# Editing a minibinder against a Streptomyces HNH protein

The target is an HNH nuclease domain-containing protein from Streptomyces, possibly a single domain of it.

Target sequence: MARKVKELEGDQCQICGTALRYLNRPYSEAAHIRGLGRPHHGPDELQNLLCLCANCHVLFDGLEIYVAPDGLVRGTRGSREPRPLRRDPRHPMDEAHLGYHRNLCNLNARKPAAD

Starting binder: SDTVTVPLYDEDDEFLATVTLDLEEISSGGGELEVSVDGGDDIAVMAVLADSDDEPTLAIILFDDGVQYSAELDAEELEALREEGEYDASLEEQ

Predicted complex (target, then binder):
């Protein structure tokens, strides 16, 4: 699944739009939205994956940025200008996984669940 | 109106918080549960009931001033919580 999400999104970061090259090849990282292991038990499927650059991957896994229900990427602590999530129309995504990650972000910031 | 409680400790057996859950919620259904938390000012908790045909589990995720902890009660532990009304949980720092 990791290779497929990167191919679908053309190795372009879905959060910041950066198209990195490394060793003369496109470079991106597949980020799981809801973590695969316990206690989260996120599925290994395209609906649970984002294609990100290294910087955004670190911030996303670190619960510093999240995808809001309106499709905007927001900073967990409110210090980031909202931007639409970049998404190829062929990339299936599940709001349940995005919502799970967002709830962890809000918990980390001591915010009520986003609704 | 029936509730159950889960006192939460870190890996050094230091108390972190007590969560209160609705008995009916943990006995049926799945997903994110309503949680009442009694702990420090910087404590926030999320509880999630994972629905499984054979082994339902309760995930507890706690943040204390930016530090993440978690535990998972397996099916036997969850049953003990329902039957006894209280179950101590030891959280692992993430």
């Amino acid at each position: 699944m990791a290779r497929k999400v990167k191919e679908l999104e053309g190795d372009q970061c879905q959060i910041c739009g950066t198209a990195l090259r490394y060793l003369n090849r496109p470079y991106s990282e597949a980020a799981h939205i809801r973590g695969l292991g316990r206690p989260h038990h996120g599925p290994d499927e395209l609906q649970n994956l984002l294609c990100l650059c290294a910087n955004c991957h670190v911030l996303f896994d670190g619960l510093e940025i999240y995808v809001a229900p309106d499709g905007l990427v927001r900073g967990t602590r409110g210090s980031r200008e909202p931007r639409p999530l970049r998404r190829d129309p062929r990339h299936p995504m599940d709001e349940a996984h995005l919502g799970y990650h967002r709830n962890l972000c809000n918990l980390n910031a001591r915010k009520p669940a986003a609704d | 109106s029936d509730t159950v409680t889960v006192p939460l400790y870190d890996e050094d057996d230091e108390f972190l918080a007590t969560v209160t859950l609705d008995l009916e919620e943990i006995s049926s259904g799945g997903g994110e549960l309503e949680v009442s938390v009694d702990g420090g000012d910087d404590i926030a908790v999320m509880a999630v009931l994972a629905d499984s045909d054979d082994e339902p589990t309760l995930a507890i995720i706690l943040f204390d001033d930016g530090v993440q902890y978690s535990a998972e009660l397996d099916a036997e532990e969850l049953e003990a919580l329902r039957e006894e009304g209280e179950y101590d949980a030891s959280l692992e720092e993430q």

All structures and binding effects described here are computed predictions, not experimental findings.

## 1. Mutant F63K, S70V

What F63K and S70V produce is weaker predicted binding than the starting design, which is kept. Binder Phe63 rests against target Leu63, Leu107 and Asn108, while binder Ser70 meets target Pro39. The mutant cannot be placed reliably on the target. A charged lysine probably suits the two leucines poorly, although the valine may share responsibility.

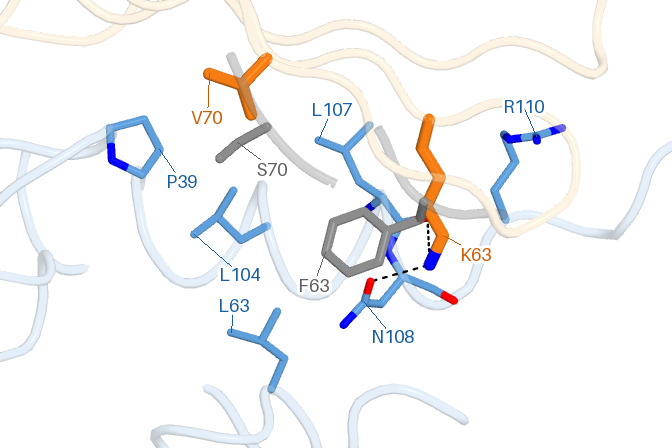
F63K and S70V near target Pro39, Leu63, Leu107 and Asn108, with old side chains gray, new ones orange and target residues blue. Only one of the repeated predictions is pictured each time, with dashes for its possible hydrogen bonds; the description keeps to bonds found in a majority of the models.

## 2. Mutant V45T, A59K, E72Y

The predicted consequence of V45T, A59K and E72Y is weakened binding, so the starting design stands. Binder Glu72 forms a salt bridge with target Arg38 and a hydrogen bond with target His41. Binder Ala59 touches target Pro39, and binder Val45 grazes target Leu107. The mutant's contacts are uncertain, but removing a negative charge and adding a positive one near an arginine is a plausible liability.

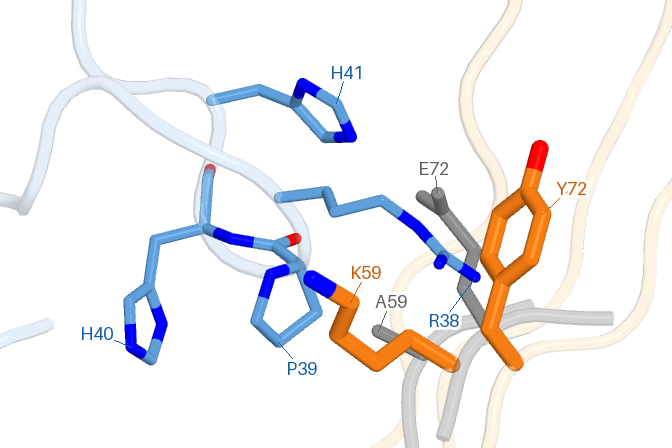
E72Y and A59K laid onto the earlier pose, beside target Arg38, Pro39, His40 and His41.

## 3. Mutant D41G, A71L

With D41G and A71L in place, the target is predicted to be engaged less well, and both edits are dropped. Binder Asp41 makes a backbone hydrogen bond to target Arg110, while binder Ala71 only brushes target Pro39. No dependable complex emerges for the mutant. Glycine may loosen the loop, but the cause is unresolved.

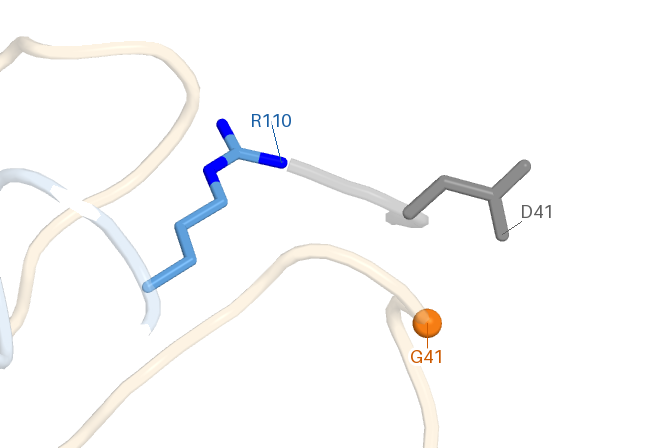
D41G beside target Arg110.

## 4. Mutant G29E, E92W

The modelled effect of G29E with E92W is favorable for binding, making this the best design so far. Both edits lie in binder loops, and position 29 has no lasting target contact before or after. Glu92 has none either, whereas Trp92 lies against target Arg38 and Pro39. Binder Ile61 also gains contact with that proline, and binder Gln94 hydrogen-bonds to the backbone of target Arg38. A broad aromatic ring suits proline and arginine surfaces, so tryptophan is the likelier contributor, though it is not tested alone.

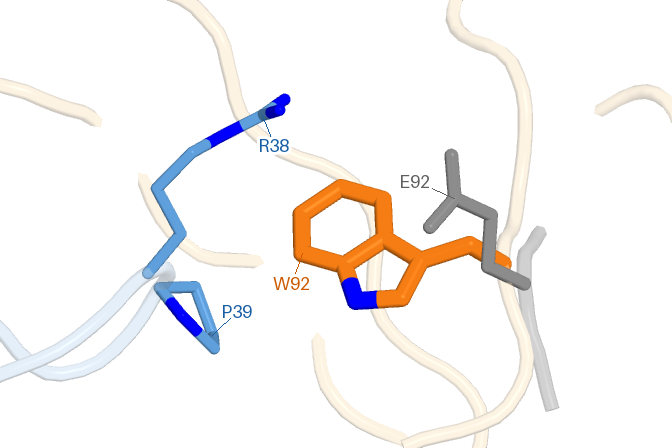
E92W beside target Arg38 and Pro39.

## 5. Mutant E32I

With E32I, the binder ranks far above the best design so far in predicted binding, and the edit is carried forward. On binder strand 3, Glu32 touches and hydrogen-bonds to target Asn103. Ile32 gives up the bond, keeps the contact and also reaches Tyr100 on the target helix. This surface seems to reward nonpolar packing more than a bond from a carboxylate, which is costly to strip of water.

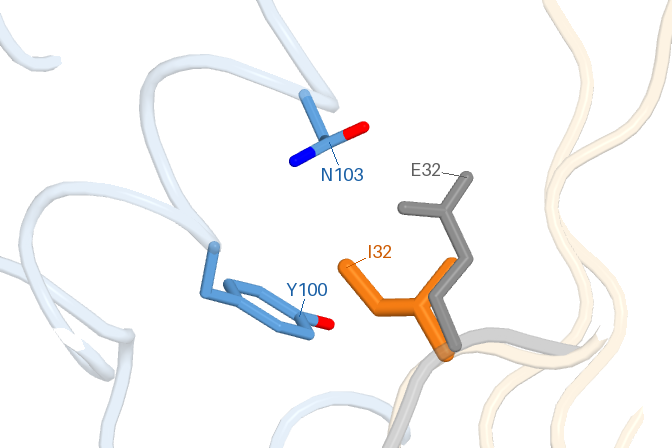
E32I beside target Tyr100 and Asn103.

## 6. Mutant V48A, S52Y, S70A

What V48A, S52Y and S70A produce is tighter predicted binding, and all three are retained. Binder Ser52, in a loop, touches and hydrogen-bonds to target His41. The larger Tyr52 instead hydrogen-bonds to target Arg34 and spreads over that residue, Pro43 and His97. The alanines preserve their predecessors' contacts, position 48 with target Tyr100 and position 70 with target Pro39.

Backbone hydrogen bonds also appear from binder Ser28 to target Arg34, and from binder Glu29 and Gly30 to target Asn103, which binder Ile32 no longer touches. Smaller strand residues may let the binder settle while tyrosine extends its reach, but their contributions cannot be separated.

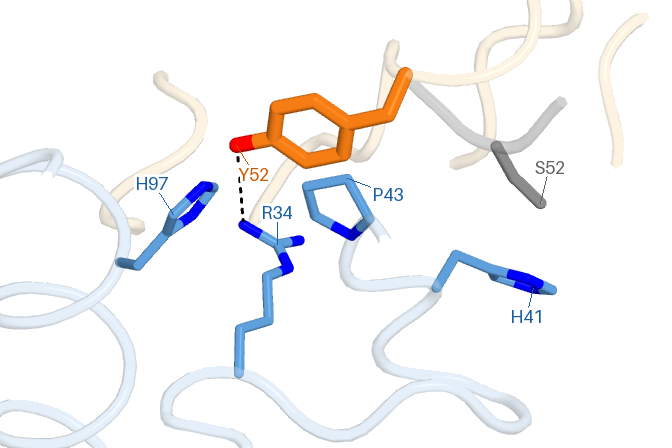
S52Y near target Arg34, His41, Pro43 and His97, with the old binder laid onto the new pose.

## 7. Mutant D41A, T57F

The computed consequence of D41A and T57F is weakened binding, and neither is kept. Binder Ala41 removes a negative charge near target Asp115 and touches target Ala113. Binder Phe57 meets target His41, as threonine does. However, binder Tyr52 trades its hold on target Arg34 and Pro43 for contact with that histidine, a change that may outweigh any relief of repulsion.

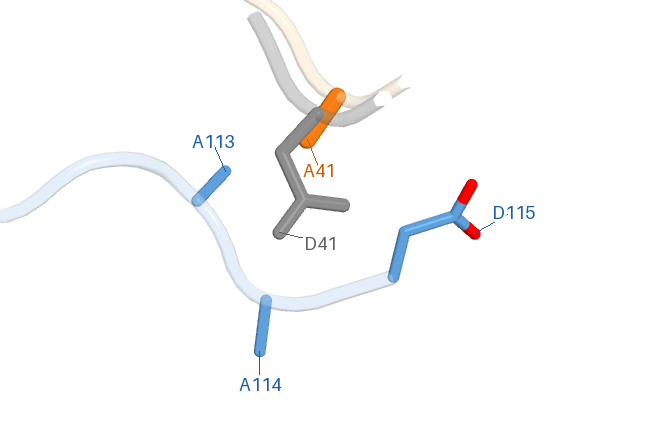
D41A beside target Ala113, Ala114 and Asp115.

## 8. Mutant E72M

With E72M in place, the modelled binder engages the target far worse than the best design so far, so glutamate stays. Methionine, on binder strand 6, contacts target Arg38 and Pro39 but forfeits the salt bridge to Arg38 and the hydrogen bond to target His41. The backbone bonds from binder residues 28 to 30 also disappear. This single edit suggests that packing cannot replace the carboxylate's polar interactions.

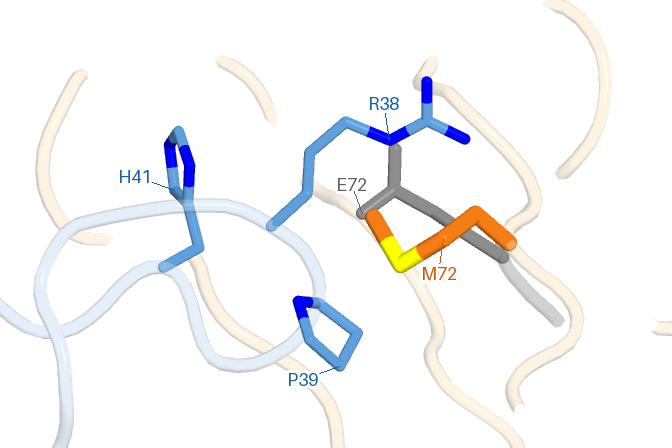
E72M beside target Arg38, Pro39 and His41.

## 9. Mutant L49F

With L49F, predicted binding ranks roughly alongside that of the best design so far, and the edit is not adopted. Either residue on binder strand 4 makes a backbone hydrogen bond to target Arg34, which probably explains why the side chain matters little. Binder Tyr52 loses its bond to the same arginine without evident net cost.

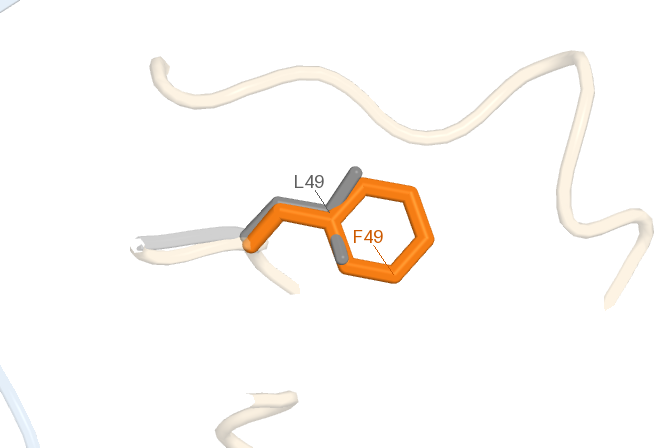
L49F, with no target residue near enough to be drawn.

## 10. Mutant D41S, A48L

The predicted effect of D41S with A48L is strongly unfavorable for binding, and the pair is discarded. Unlike the aspartate near target Asp115, binder Ser41 has no regular partner. Binder Leu48 still meets target Tyr100, but the binder shifts, gaining contacts with target Leu107 while its Ser28 and Glu29 lose their backbone bonds to the target. Leucine may be too bulky where alanine and valine fit, although D41S could contribute.

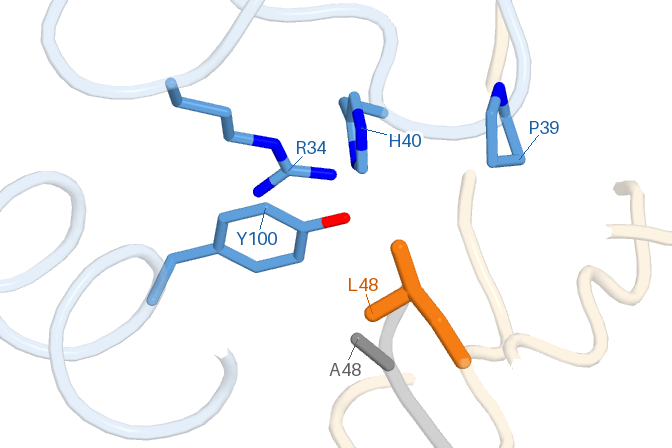
A48L near target Arg34, Pro39, His40 and Tyr100.

## 11. Mutant F63L, A70S

What F63L and A70S produce is weaker computed binding, so neither goes forward. Leucine at binder position 63 keeps target Leu107 and Asn108 but, unlike phenylalanine, misses the target's Leu63. The restored binder Ser70 still touches target Pro39. Binder Ile61 also loses target Leu107, suggesting a less well filled nonpolar patch, though neither edit is isolated.

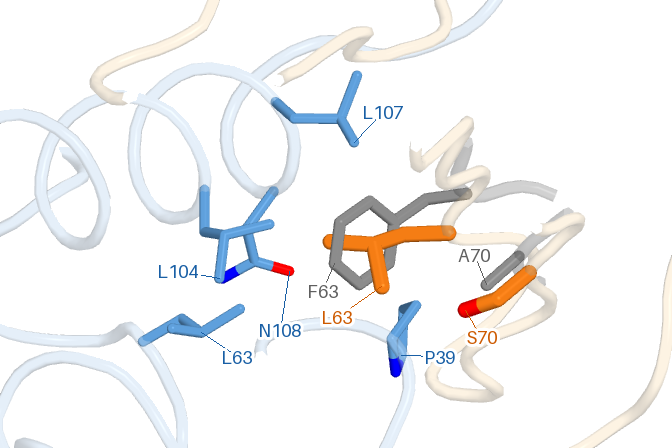
F63L and A70S near target Pro39, Leu63, Leu107 and Asn108.

## 12. Mutant V45T, A59L, E72R

The expected consequence of V45T, A59L and E72R is greatly weakened binding, and the mutant is set aside. Its position on the target is undetermined. Arginine in place of binder Glu72 could repel target Arg38, and leucine could crowd target Pro39 where binder Ala59 fits. The replaced binder Val45 has only marginal contact with target Leu107.

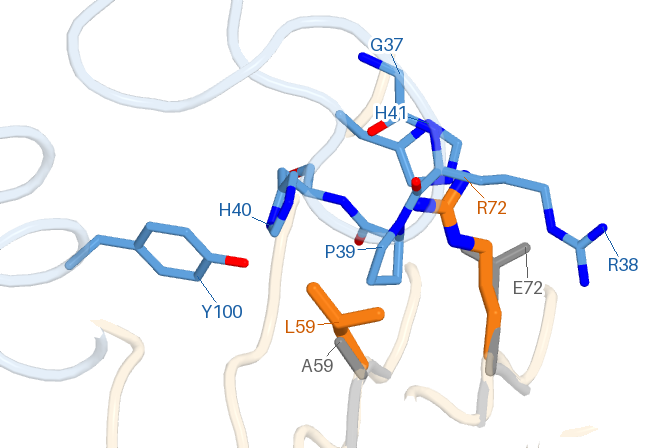
E72R and A59L laid onto the earlier pose, near target Arg38, Pro39, His41 and Tyr100.

## 13. Mutant S28F, Y52T

With S28F and Y52T in place, the target is predicted to be engaged about as well as by the best design so far, which is retained. Binder Phe28 preserves serine's backbone bond to target Arg34. Binder Thr52 gives up tyrosine's broad contacts for target His41, while binder Glu29 gains a salt bridge to target Arg102 but approaches the like-charged target Glu95. Tyrosine thus appears replaceable, perhaps through compensation elsewhere.

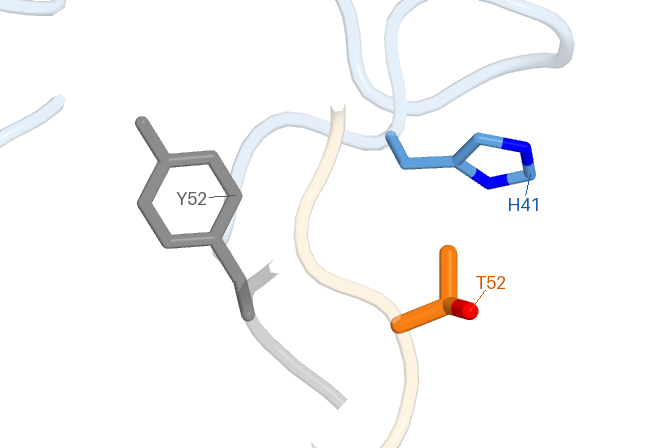
Y52T beside target His41, with the old binder laid onto the new pose.

## 14. Mutant E72K

The modelled effect of E72K is highly unfavorable for binding, and the edit is rejected. No trustworthy binding arrangement is found. Reversing the charge of binder Glu72 presumably turns attraction to target Arg38 into repulsion, in keeping with the losses in the mutants carrying tyrosine, methionine or arginine here.

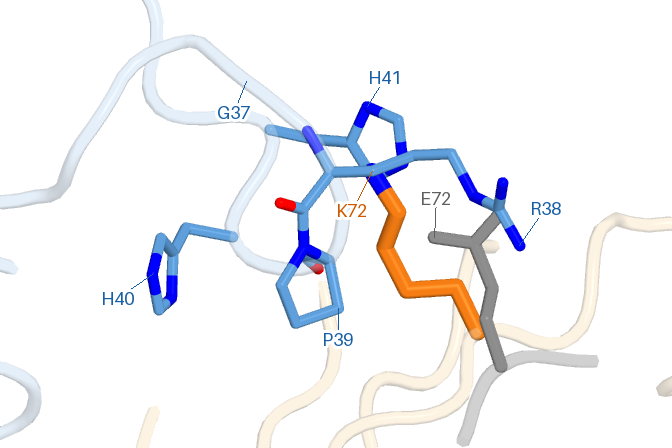
E72K laid onto the earlier pose, near target Arg38, Pro39 and His41.

## 15. Mutant E34L, F63R

With E34L and F63R, the binder ranks far below the best design so far in predicted binding, and both edits are dropped. E34L removes the binder's salt bridge to target Arg110, while F63R puts a charge where phenylalanine covers target Leu63 and Leu107. Either could explain the loss, and the new contacts cannot be assigned.

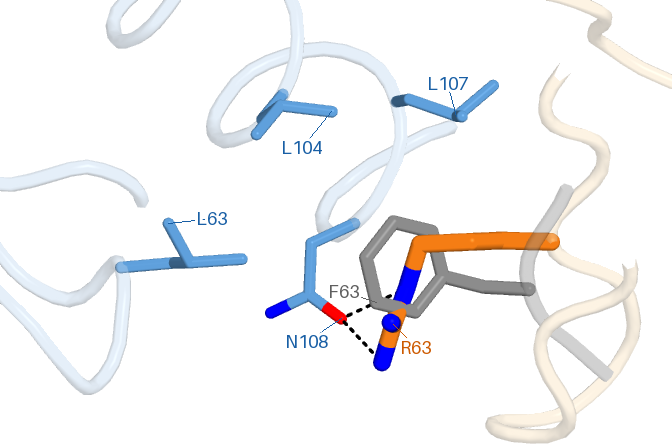
F63R near target Leu63, Leu104, Leu107 and Asn108.

## 16. Mutant S28V, Y52I, T57L

What S28V, Y52I and T57L produce is much weaker predicted binding, so none is kept. Binder Ile52 contacts target His41 instead of Arg34, Pro43 and His97, while binder Leu57 scarcely reaches His41, threonine's packing partner. Binder residues 28 to 30 lose their backbone bonds to the target. Since the Thr52 mutant tolerates losing tyrosine, the release of residues 28 to 30 may matter more.

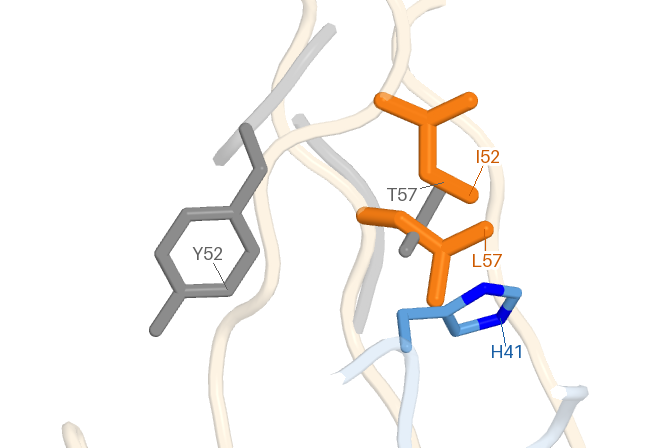
Y52I and T57L beside target His41, with the old binder laid onto the new pose.

## 17. Mutant A50G, A70G

The predicted consequence of A50G and A70G is weakened binding, and the alanines stay. Binder Ala50 sits against target His41 and binder Ala70 against target Pro39, whereas the glycines merely skim target Arg34 and Pro39, respectively. The binder shifts, and its Ser28 and Glu29 lose their backbone bonds to the target. Removing the methyl groups probably costs both packing and strand rigidity.

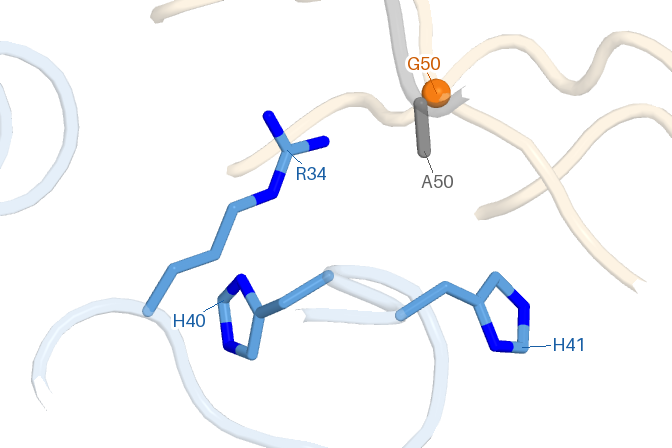
A50G near target Arg34, His40 and His41.

## What the predictions favor

The best design overall is mutant 6, carrying G29E, E32I, V48A, S52Y, S70A and E92W. It is predicted to bind far better than the starting design, through a confidently modelled interface.

Final binder: SDTVTVPLYDEDDEFLATVTLDLEEISSEGGILEVSVDGGDDIAVMAALADYDDEPTLAIILFDDGVQYAAELDAEELEALREEGEYDASLWEQ

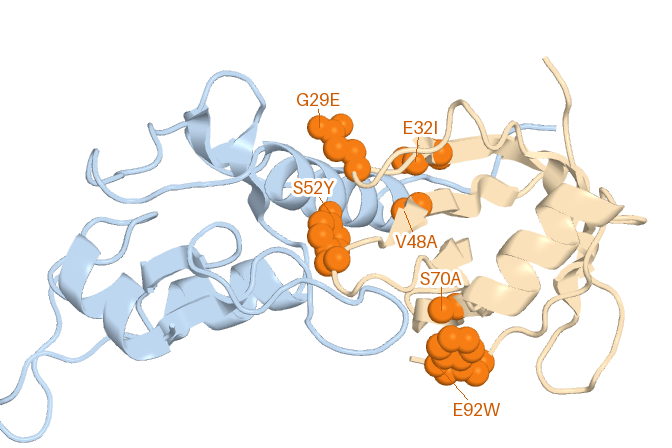
The final complex, with the target pale blue, the binder pale orange and side chains that differ from the start as orange spheres.

Against the target loop containing Arg38, Pro39 and His41, the predictions favor glutamate at binder position 72, supported by tryptophan at 92 and alanines at 50, 59 and 70. Binder Tyr52 broadens the interface but appears dispensable.

Against the target helix, they favor nonpolar binder side chains: Ile32, which ends up against target Asn106, Leu107 and Arg110; Phe63 over the target leucines; and a small residue at 48 facing target Tyr100. The unedited binder Met46 adds packing, binder Glu34 pairs with target Arg110, and binder residues 28 to 30 supply backbone bonds to target Arg34 and Asn103.

The predictions disfavor removing or reversing the charge at binder position 72, placing a positive charge at 63, adding bulk at 48 or 59, and trimming 50 and 70 to glycine. The preferences at 32 and 72 rest on single edits, while the others are inferred from combinations and are less certain.